# Swapping side chains on a minibinder against a Nonomuraea PASTA domain-containing protein

The target is a PASTA domain-containing protein from Nonomuraea, and the sequence shown may be only one domain of it. The modelled site combines a strand near the N-terminus with a largely hydrophobic patch of strands and loops.

Target sequence: MRTLRWASAVAATACLGTALLTGSASAQSAVASPVCVTNHGVRFCEMPDIVGLGIGEARSTLAAFGFSFGVQRSTIDHVCNNIGLIARQSPRTSVGSNPLVLYPAGTAVDVWIWQRPPHPCP

Starting minibinder, 71 residues: PSLYRIDYRFEAILASGRRVVRDRTVEVWLSGSPASIERFAEDLGERVGKRLFAGAQSIKILEIVITKLAN

Predicted complex (target, then binder):
């Protein structure tokens, strides 16, 4: 038999800041899938890792978990090794994080895409 | 929606027969009644337990503590 109880927000406020509790390092696993659950008709999933994917594959990966692109930004790839790949995402991946961090379906994911520099690539 | 922290305590009997107790914390933005939040926490705990103790003979949730952190 297990117990379920509610705790005071006053004690939780003393540890204030979701950011403080979500500072765990992300662990990317080649075979790990995001955990998903449904509550009140809304799907909640860990945030997948799309860094290093092409834009099409990143969009498909997000859509598989009910997410979508939000704002698309760019960052210059001065070495030209990763042009057109996702450089960064926000929110970051939460697969394998501790604490477990879940996002509701419809969460928009902002992305930074590696862009060609204004000079010829080396 | 409101931000909730859910603290779990698990007991597992591993495939080897060894008994272990482990804690895990989850943070999630949820909407709903207290009863629906409790049911979400119970359902999520079953999934988290399975991930922590893949292949275990048994997995029990000993305790669930829910804290509302923010609106």
């Amino acid at each position: 038999m297990r117990t379920l109880r509610w705790a005071s927000a006053v004690a939780a406020t003393a540890c204030l800041g979701t950011a403080l509790l979500t500072g765990s390092a992300s662990a990317q696993s080649a075979v790990a899938s995001p955990v998903c659950v449904t509550n009140h008709g809304v799907r909640f999933c860990e945030m997948p890792d799309i860094v290093g994917l092409g834009i099409g594959e990143a969009r498909s990966t997000l859509a598989a978990f009910g997410f979508s692109f939000g704002v698309q930004r760019s960052t210059i790839d001065h070495v030209c090794n990763n042009i057109g790949l996702i450089a960064r995402q926000s929110p970051r991946t939460s697969v394998g994080s501790n604490p477990l961090v879940l996002y509701p379906a419809g969460t928009a994911v902002d992305v930074w895409i590696w862009q060609r520099p204004p000079h010829p690539c080396p | 929606p409101s931000l909730y922290r859910i603290d779990y305590r698990f007991e597992a009997i591993l495939a080897s027969g060894r008994r272990v107790v482990r804690d895990r914390t989850v943070e999630v933005w949820l909407s709903g009644s207290p009863a629906s939040i409790e049911r979400f926490a119970e359902d999520l705990g079953e999934r988290v337990g399975k991930r922590l103790f893949a292949g275990a003979q048994s997995i029990k949730i000993l305790e669930i503590v829910i804290t509302k952190l923010a609106n």

Nothing here is measured; all structures and outcomes are computed predictions.

At the start, binder strand 3 pairs with the target's backbone from Thr3 to Ala7, and strand 2 pairs with target Leu100 and Leu102. The binder's helix lies against target Leu4, Trp6, Val37 and their neighbours. Each variant is made from the incumbent, the best design so far, and compared with it. Swaps always refer to the binder.

## 1. S36H and E38Y

Do S36H and E38Y help or harm binding?

Prediction: They harm it greatly, and the starting design remains the incumbent.

In the incumbent's helix, Ser36 rests against target His40, while Glu38 touches target Leu4 and hydrogen-bonds to Trp6. The variant has no reliable placement, so its contacts are unknown. The larger rings may crowd the site, though either swap could be responsible.

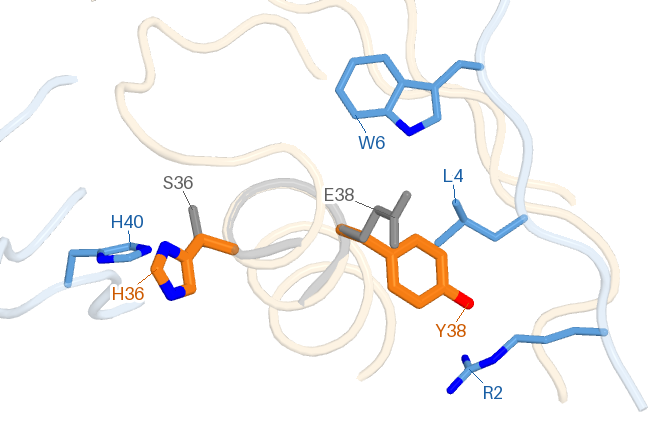
E38Y and S36H overlaid on the earlier pose, with old side chains gray, new ones orange, and target Arg2, Leu4, Trp6 and His40 blue. Here and below, any dashes link polar atoms that lie close in one sampled model; a bond that most other predictions lack is treated as absent in the text.

## 2. R24M and E38L

Is the R24M, E38L variant worth synthesizing for tighter binding?

Prediction: No, it probably binds far worse. The incumbent stays.

Binder Arg24, on strand 2, hydrogen-bonds to target Asn98 and the Ser97 backbone. Methionine cannot replace those bonds, nor can leucine replace the bond from binder Glu38 to target Trp6. These losses may explain why the variant finds no dependable pose.

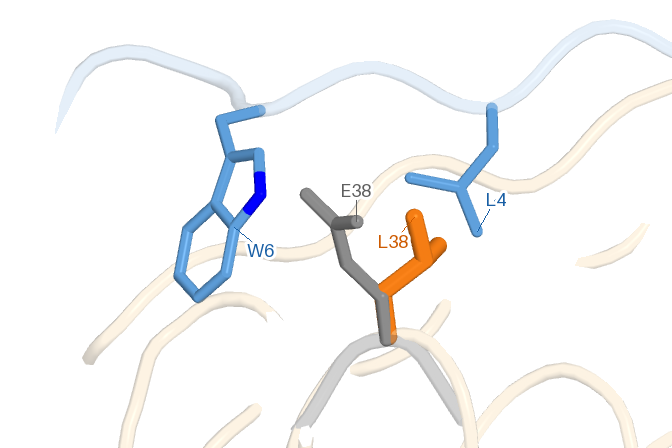
E38L overlaid on the earlier pose beside target Leu4 and Trp6.

## 3. P34R and L44A

What is the likely effect of P34R with L44A?

Prediction: A large gain in binding. Both swaps enter the incumbent.

Both sit in the binder's helix. Arg34 lies against target Trp6, which proline only grazes. Ala44 keeps target Val37 but gives up Leu102, which binder Phe40 now reaches. Binder Glu42 gains a salt bridge to target Arg2, and binder Arg51 a hydrogen bond to the target's Ser33 backbone. Better cover of Trp6 and a less crowded helix face could each contribute.

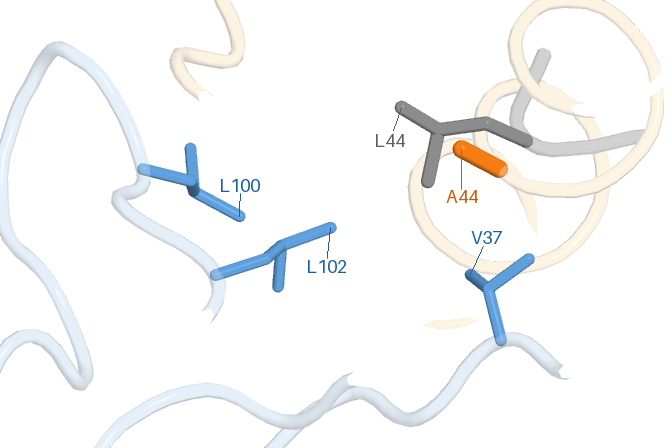
L44A with target Val37, Leu100 and Leu102.

## 4. T25V and R51Q

Is binding gained or reduced with T25V and R51Q?

Prediction: Sharply reduced, so neither is kept.

On binder strand 2, Val25 preserves threonine's contact with target Pro99 and backbone bond to Leu100. In the binder's helix, Arg51 touches target Ala32 and Val35, bonds to the Ser33 backbone and forms a salt bridge with Glu46. Shorter, neutral glutamine retains only Val35, making it the likelier cause.

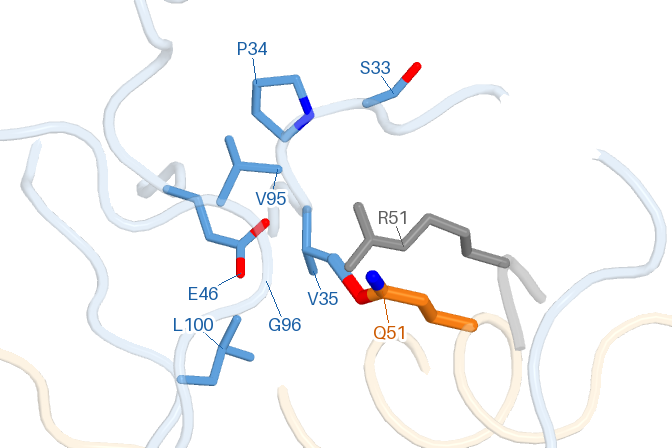
R51Q with nearby target residues, including Ser33, Val35 and Glu46.

## 5. E38L and L62Q

Would the E38L, L62Q variant bind more weakly than the incumbent, or more strongly?

Prediction: Much more weakly, most likely. It is set aside.

The variant cannot be placed with confidence. Binder Leu62, on strand 3, bonds to target Thr3 through its backbone, which glutamine could also do. Suspicion falls more on E38L, which again removes a hydrogen-bond acceptor for the ring NH of target Trp6.

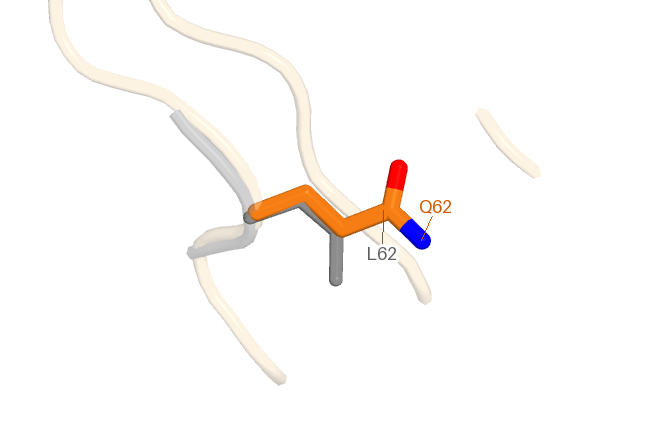
L62Q overlaid on the earlier pose, with no target residue near enough to draw.

## 6. A44L and E63T

Do A44L and E63T help or harm binding?

Prediction: They harm it severely, and the incumbent holds.

The restored helix leucine meets target Leu100 instead of Val37, and binder Thr25 loses its backbone bond to Leu100, suggesting that the bulk disturbs strand 2. On binder strand 3, Thr63 only brushes target Thr3, whereas glutamate forms a salt bridge with target Arg5. Either change could be costly.

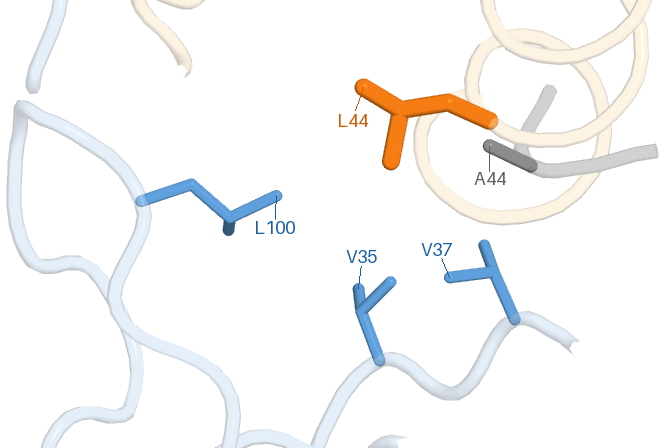
A44L with target Val35, Val37 and Leu100.

## 7. R34E and I66V

Is the R34E, I66V variant worth making if tighter binding is the goal?

Prediction: Probably not; binding looks unchanged, and the incumbent stays.

Binder Glu34 lies against target Trp6 as arginine does, suggesting that positive charge is unnecessary there. On binder strand 3, the smaller Val66 loses target Leu4 but keeps Trp6 and the backbone bonds to Arg5 and Ala7. Like isoleucine, valine is beta-branched and suits a strand.

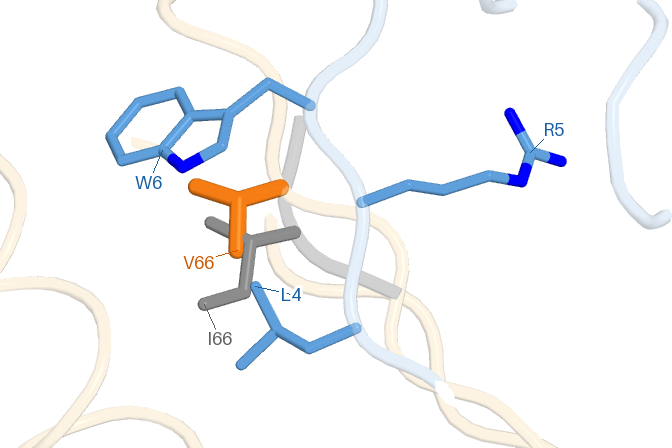
I66V with target Leu4, Arg5 and Trp6.

## 8. R34L and E38S

What is the likely effect of R34L with E38S?

Prediction: A large loss in binding. Both swaps are dropped.

Both helix positions contact target Trp6 in the incumbent, but the variant has no trustworthy pose. Serine is probably too short to reproduce glutamate's hydrogen bond and packing, although a cost from R34L cannot be excluded.

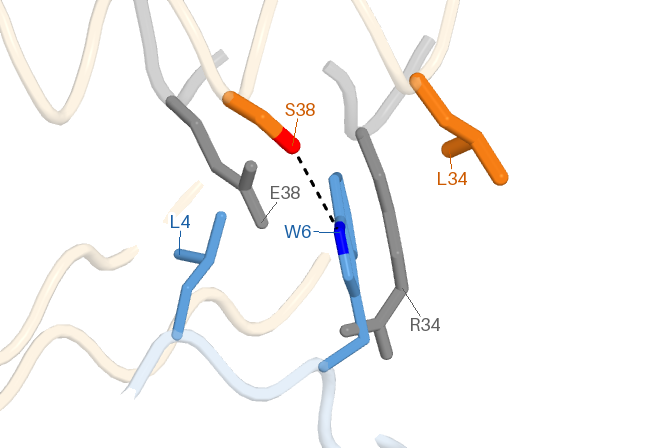
E38S and R34L with target Leu4 and Trp6.

## 9. L30H and K60L

Is binding gained or reduced with L30H and K60L?

Prediction: Reduced, leaving the incumbent in place.

On binder strand 2, His30 touches target Phe44 as leucine does. On strand 3, Leu60 reaches target Ala19 and Leu20, where lysine has no lasting contact. However, the pose shifts and binder Phe40 loses target Leu102. Polar histidine may suit the hydrophobic patch less well, or the new leucine may pull the binder askew.

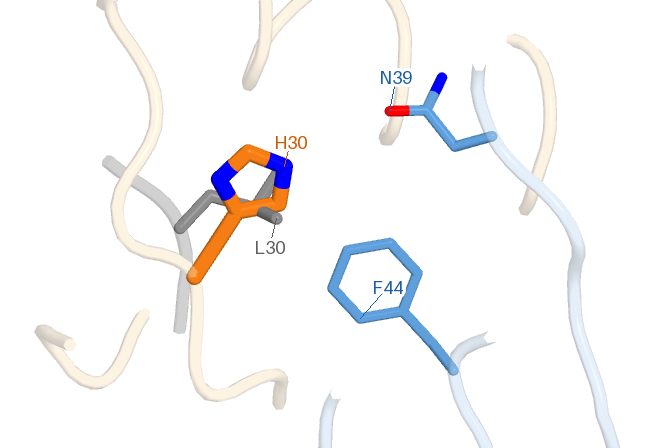
L30H with target Asn39 and Phe44.

## 10. R47Y and I66N

Would R47Y with I66N make binding weaker or stronger?

Prediction: Weaker, most likely. Neither is carried forward.

In the binder's helix, Tyr47 keeps arginine's contact with target Val37. Binder Asn66, by contrast, loses isoleucine's packing against target Leu4 and Trp6 and its backbone bonds to Arg5 and Ala7, and the binder moves. A polar side chain plausibly loosens this end of the strand pairing.

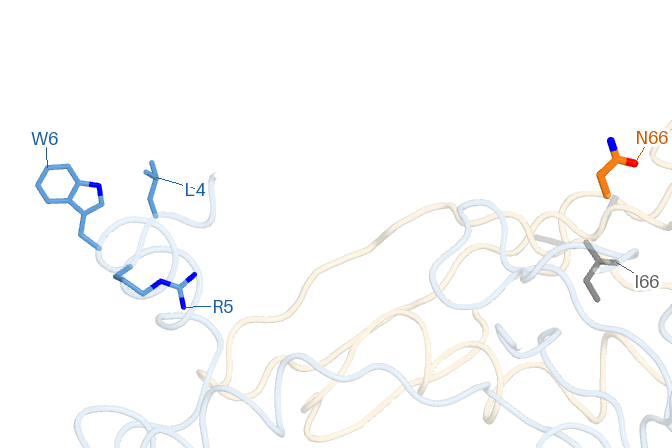
I66N with target Leu4, Arg5 and Trp6.

## 11. R34P and V65E

Do R34P and V65E help or harm binding?

Prediction: They harm it greatly, so the incumbent stands.

Binder Pro34 once more scarcely reaches target Trp6. On binder strand 3, Glu65 keeps valine's contact with target Arg5, adds a salt bridge to it and touches Ala7. Binder Glu63 meanwhile loses its own bridge to Arg5, so the new one may be merely a trade that cannot offset poorer cover of Trp6.

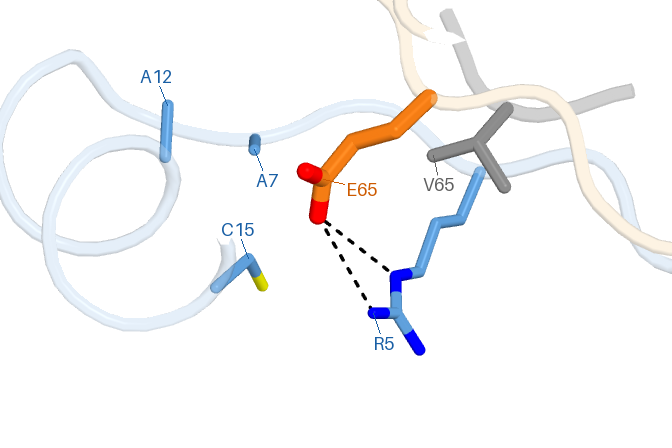
V65E with target Arg5, Ala7, Ala12 and Cys15.

## 12. E38F and F40Y

Is the E38F, F40Y variant worth synthesizing for tighter binding?

Prediction: No, it probably binds far worse and is discarded.

In the incumbent's helix, Phe40 nestles among target Val37, Asn39, Phe44 and Leu102. An added hydroxyl may fit poorly there, while E38F removes the hydrogen-bond partner of target Trp6. The variant's placement is too uncertain to check either idea.

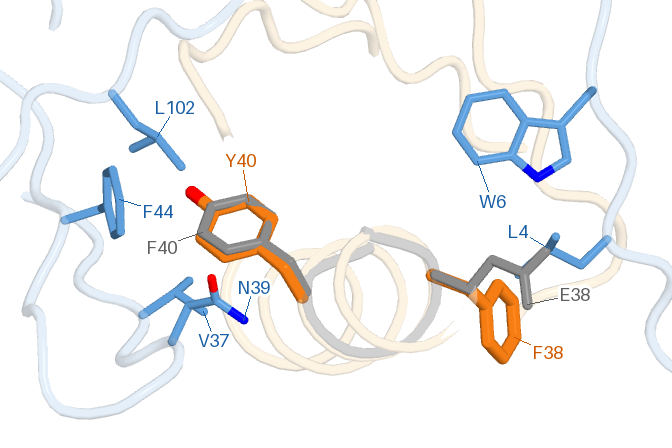
E38F and F40Y overlaid on the earlier pose with target Leu4, Trp6, Val37, Asn39, Phe44 and Leu102.

## 13. Y8H and L30I

What is the likely effect of Y8H with L30I?

Prediction: A gain in binding. This variant becomes the incumbent.

Binder Ile30 keeps target Phe44 and adds Asn39, although binder Ala44 loses target Val37. Position 8, on binder strand 1, has no persistent target contact as either tyrosine or histidine. Isoleucine's shape may fit the patch better, but an indirect benefit from Y8H remains possible.

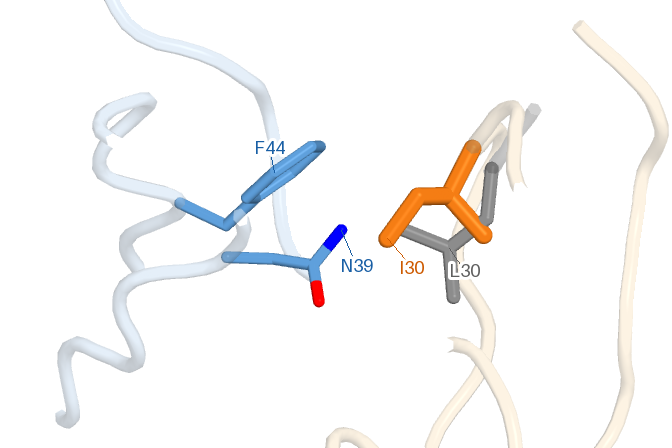
L30I with target Asn39 and Phe44.

## 14. Y4Q and D7Q

Is binding gained or reduced with Y4Q and D7Q?

Prediction: Greatly reduced, and both are left behind.

Both lie on binder strand 1. Tyr4 rests against target Trp6, which glutamine hardly reaches. Asp7 has no stable target contact, and its replacement only skims target Leu16. Losing the aromatic ring beside Trp6 seems the more direct explanation.

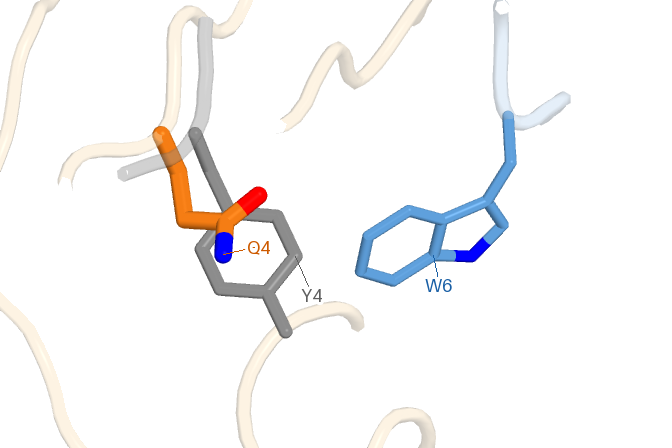
Y4Q with target Trp6.

## 15. I30F and L62S

Would the I30F, L62S variant bind more weakly than the incumbent, or more strongly?

Prediction: Far more weakly, most likely. The incumbent stays.

Binder Phe30 still touches target Asn39 and Phe44, and binder Ser62 keeps the backbone bond to target Thr3, so these contacts do not explain the loss. Elsewhere, binder Ser36 loses its hydrogen bond to target His40, and binder Glu42 leaves target Leu4, hinting that the helix sits less well.

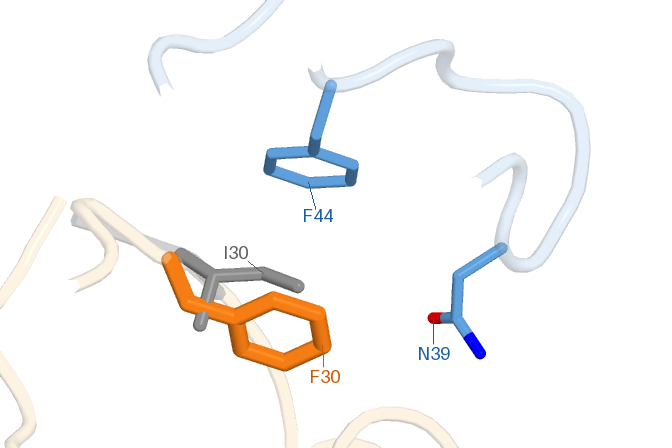
I30F with target Asn39 and Phe44.

## 16. V26F and I61S

Do V26F and I61S help or harm binding?

Prediction: They harm it badly, and neither is retained.

On binder strand 2, Phe26 keeps target Leu102 and adds Leu100, but binder Arg24 and Thr25 lose their contacts with target Asn98. On binder strand 3, Ser61 gives up most of isoleucine's packing against target Arg2. Too much bulk at one position and too little at the other may both matter.

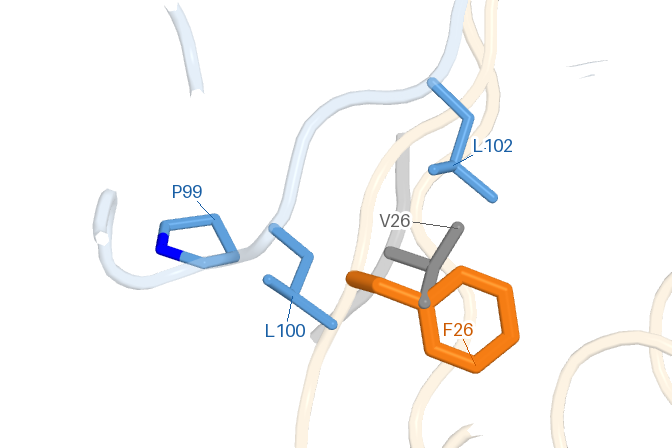
V26F with target Pro99, Leu100 and Leu102.

## 17. E38F and K68V

Is the E38F, K68V variant worth making for tighter binding?

Prediction: No, it probably binds much worse. The incumbent holds.

No convincing pose emerges. Binder Lys68, on strand 3, only grazes target Ala7 and Ala9, so it has little contact to lose. The likelier cause is replacing binder Glu38 with a ring unable to reproduce its hydrogen bond to target Trp6.

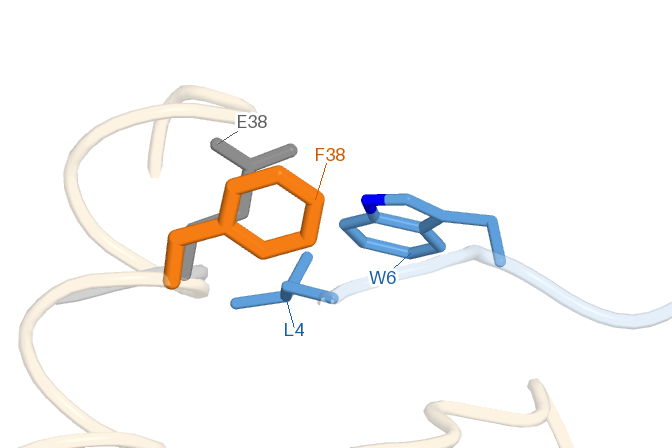
E38F overlaid on the earlier pose beside target Leu4 and Trp6.

## 18. S36T and I66M

What is the likely effect of S36T with I66M?

Prediction: A loss in binding, so neither is adopted.

Binder Thr36 still touches target His40 but lacks serine's hydrogen bonds to Asn39 and His40. Binder Met66 keeps isoleucine's contacts and adds packing against target Arg5. The missing bonds, or methionine's greater flexibility, may outweigh that addition.

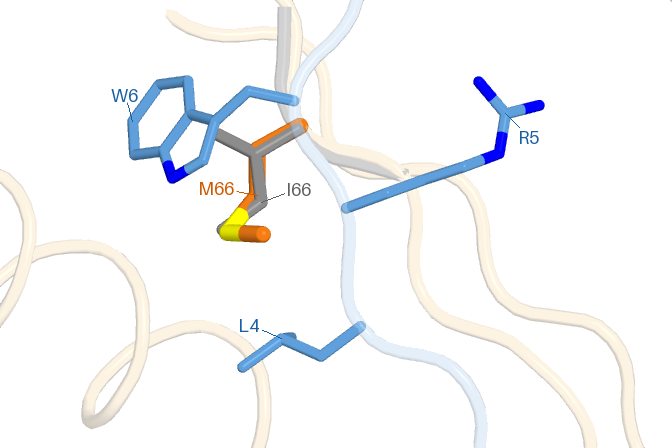
I66M with target Leu4, Arg5 and Trp6.

## The best design and what the target favors

The best design is variant 13, which carries Y8H, L30I, P34R and L44A. It is predicted to bind far better than the start, and its interface is modelled with confidence.

Final sequence: PSLYRIDHRFEAILASGRRVVRDRTVEVWISGSRASIERFAEDAGERVGKRLFAGAQSIKILEIVITKLAN

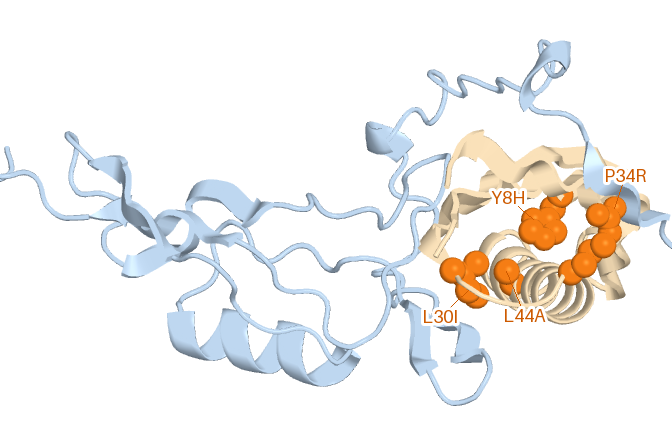
The final complex, with the target pale blue, the binder pale orange and the side chains changed from the start as orange spheres.

The predictions favor a binder that pairs backbones with the target in two places: binder Leu62, Ile64 and Ile66 along target Thr3 to Ala7, and binder Thr25 and Glu27 along target Leu100 and Leu102. Because the swaps come in pairs, preferences at single positions remain inferences.

Around target Leu4 and Trp6, the favored binder has aromatic Tyr4, a long side chain such as arginine or glutamate at 34, isoleucine or valine at 66, and above all Glu38. Every variant replacing that glutamate loses a reliable pose.

Against target Val37, Asn39, Phe44 and Leu102, the predictions favor hydrophobic binder residues of matched size: Val26, Ile30, Phe40 and a small Ala44. They also favor keeping the polar links from binder Ser36 to target Asn39 and His40, binder Arg51 to target Glu46, and binder Glu63 to target Arg5.

In the binder, they argue against proline at 34, leucine at 44, rings at 26 or 30, asparagine at 66, and new contacts that come at the expense of those polar links.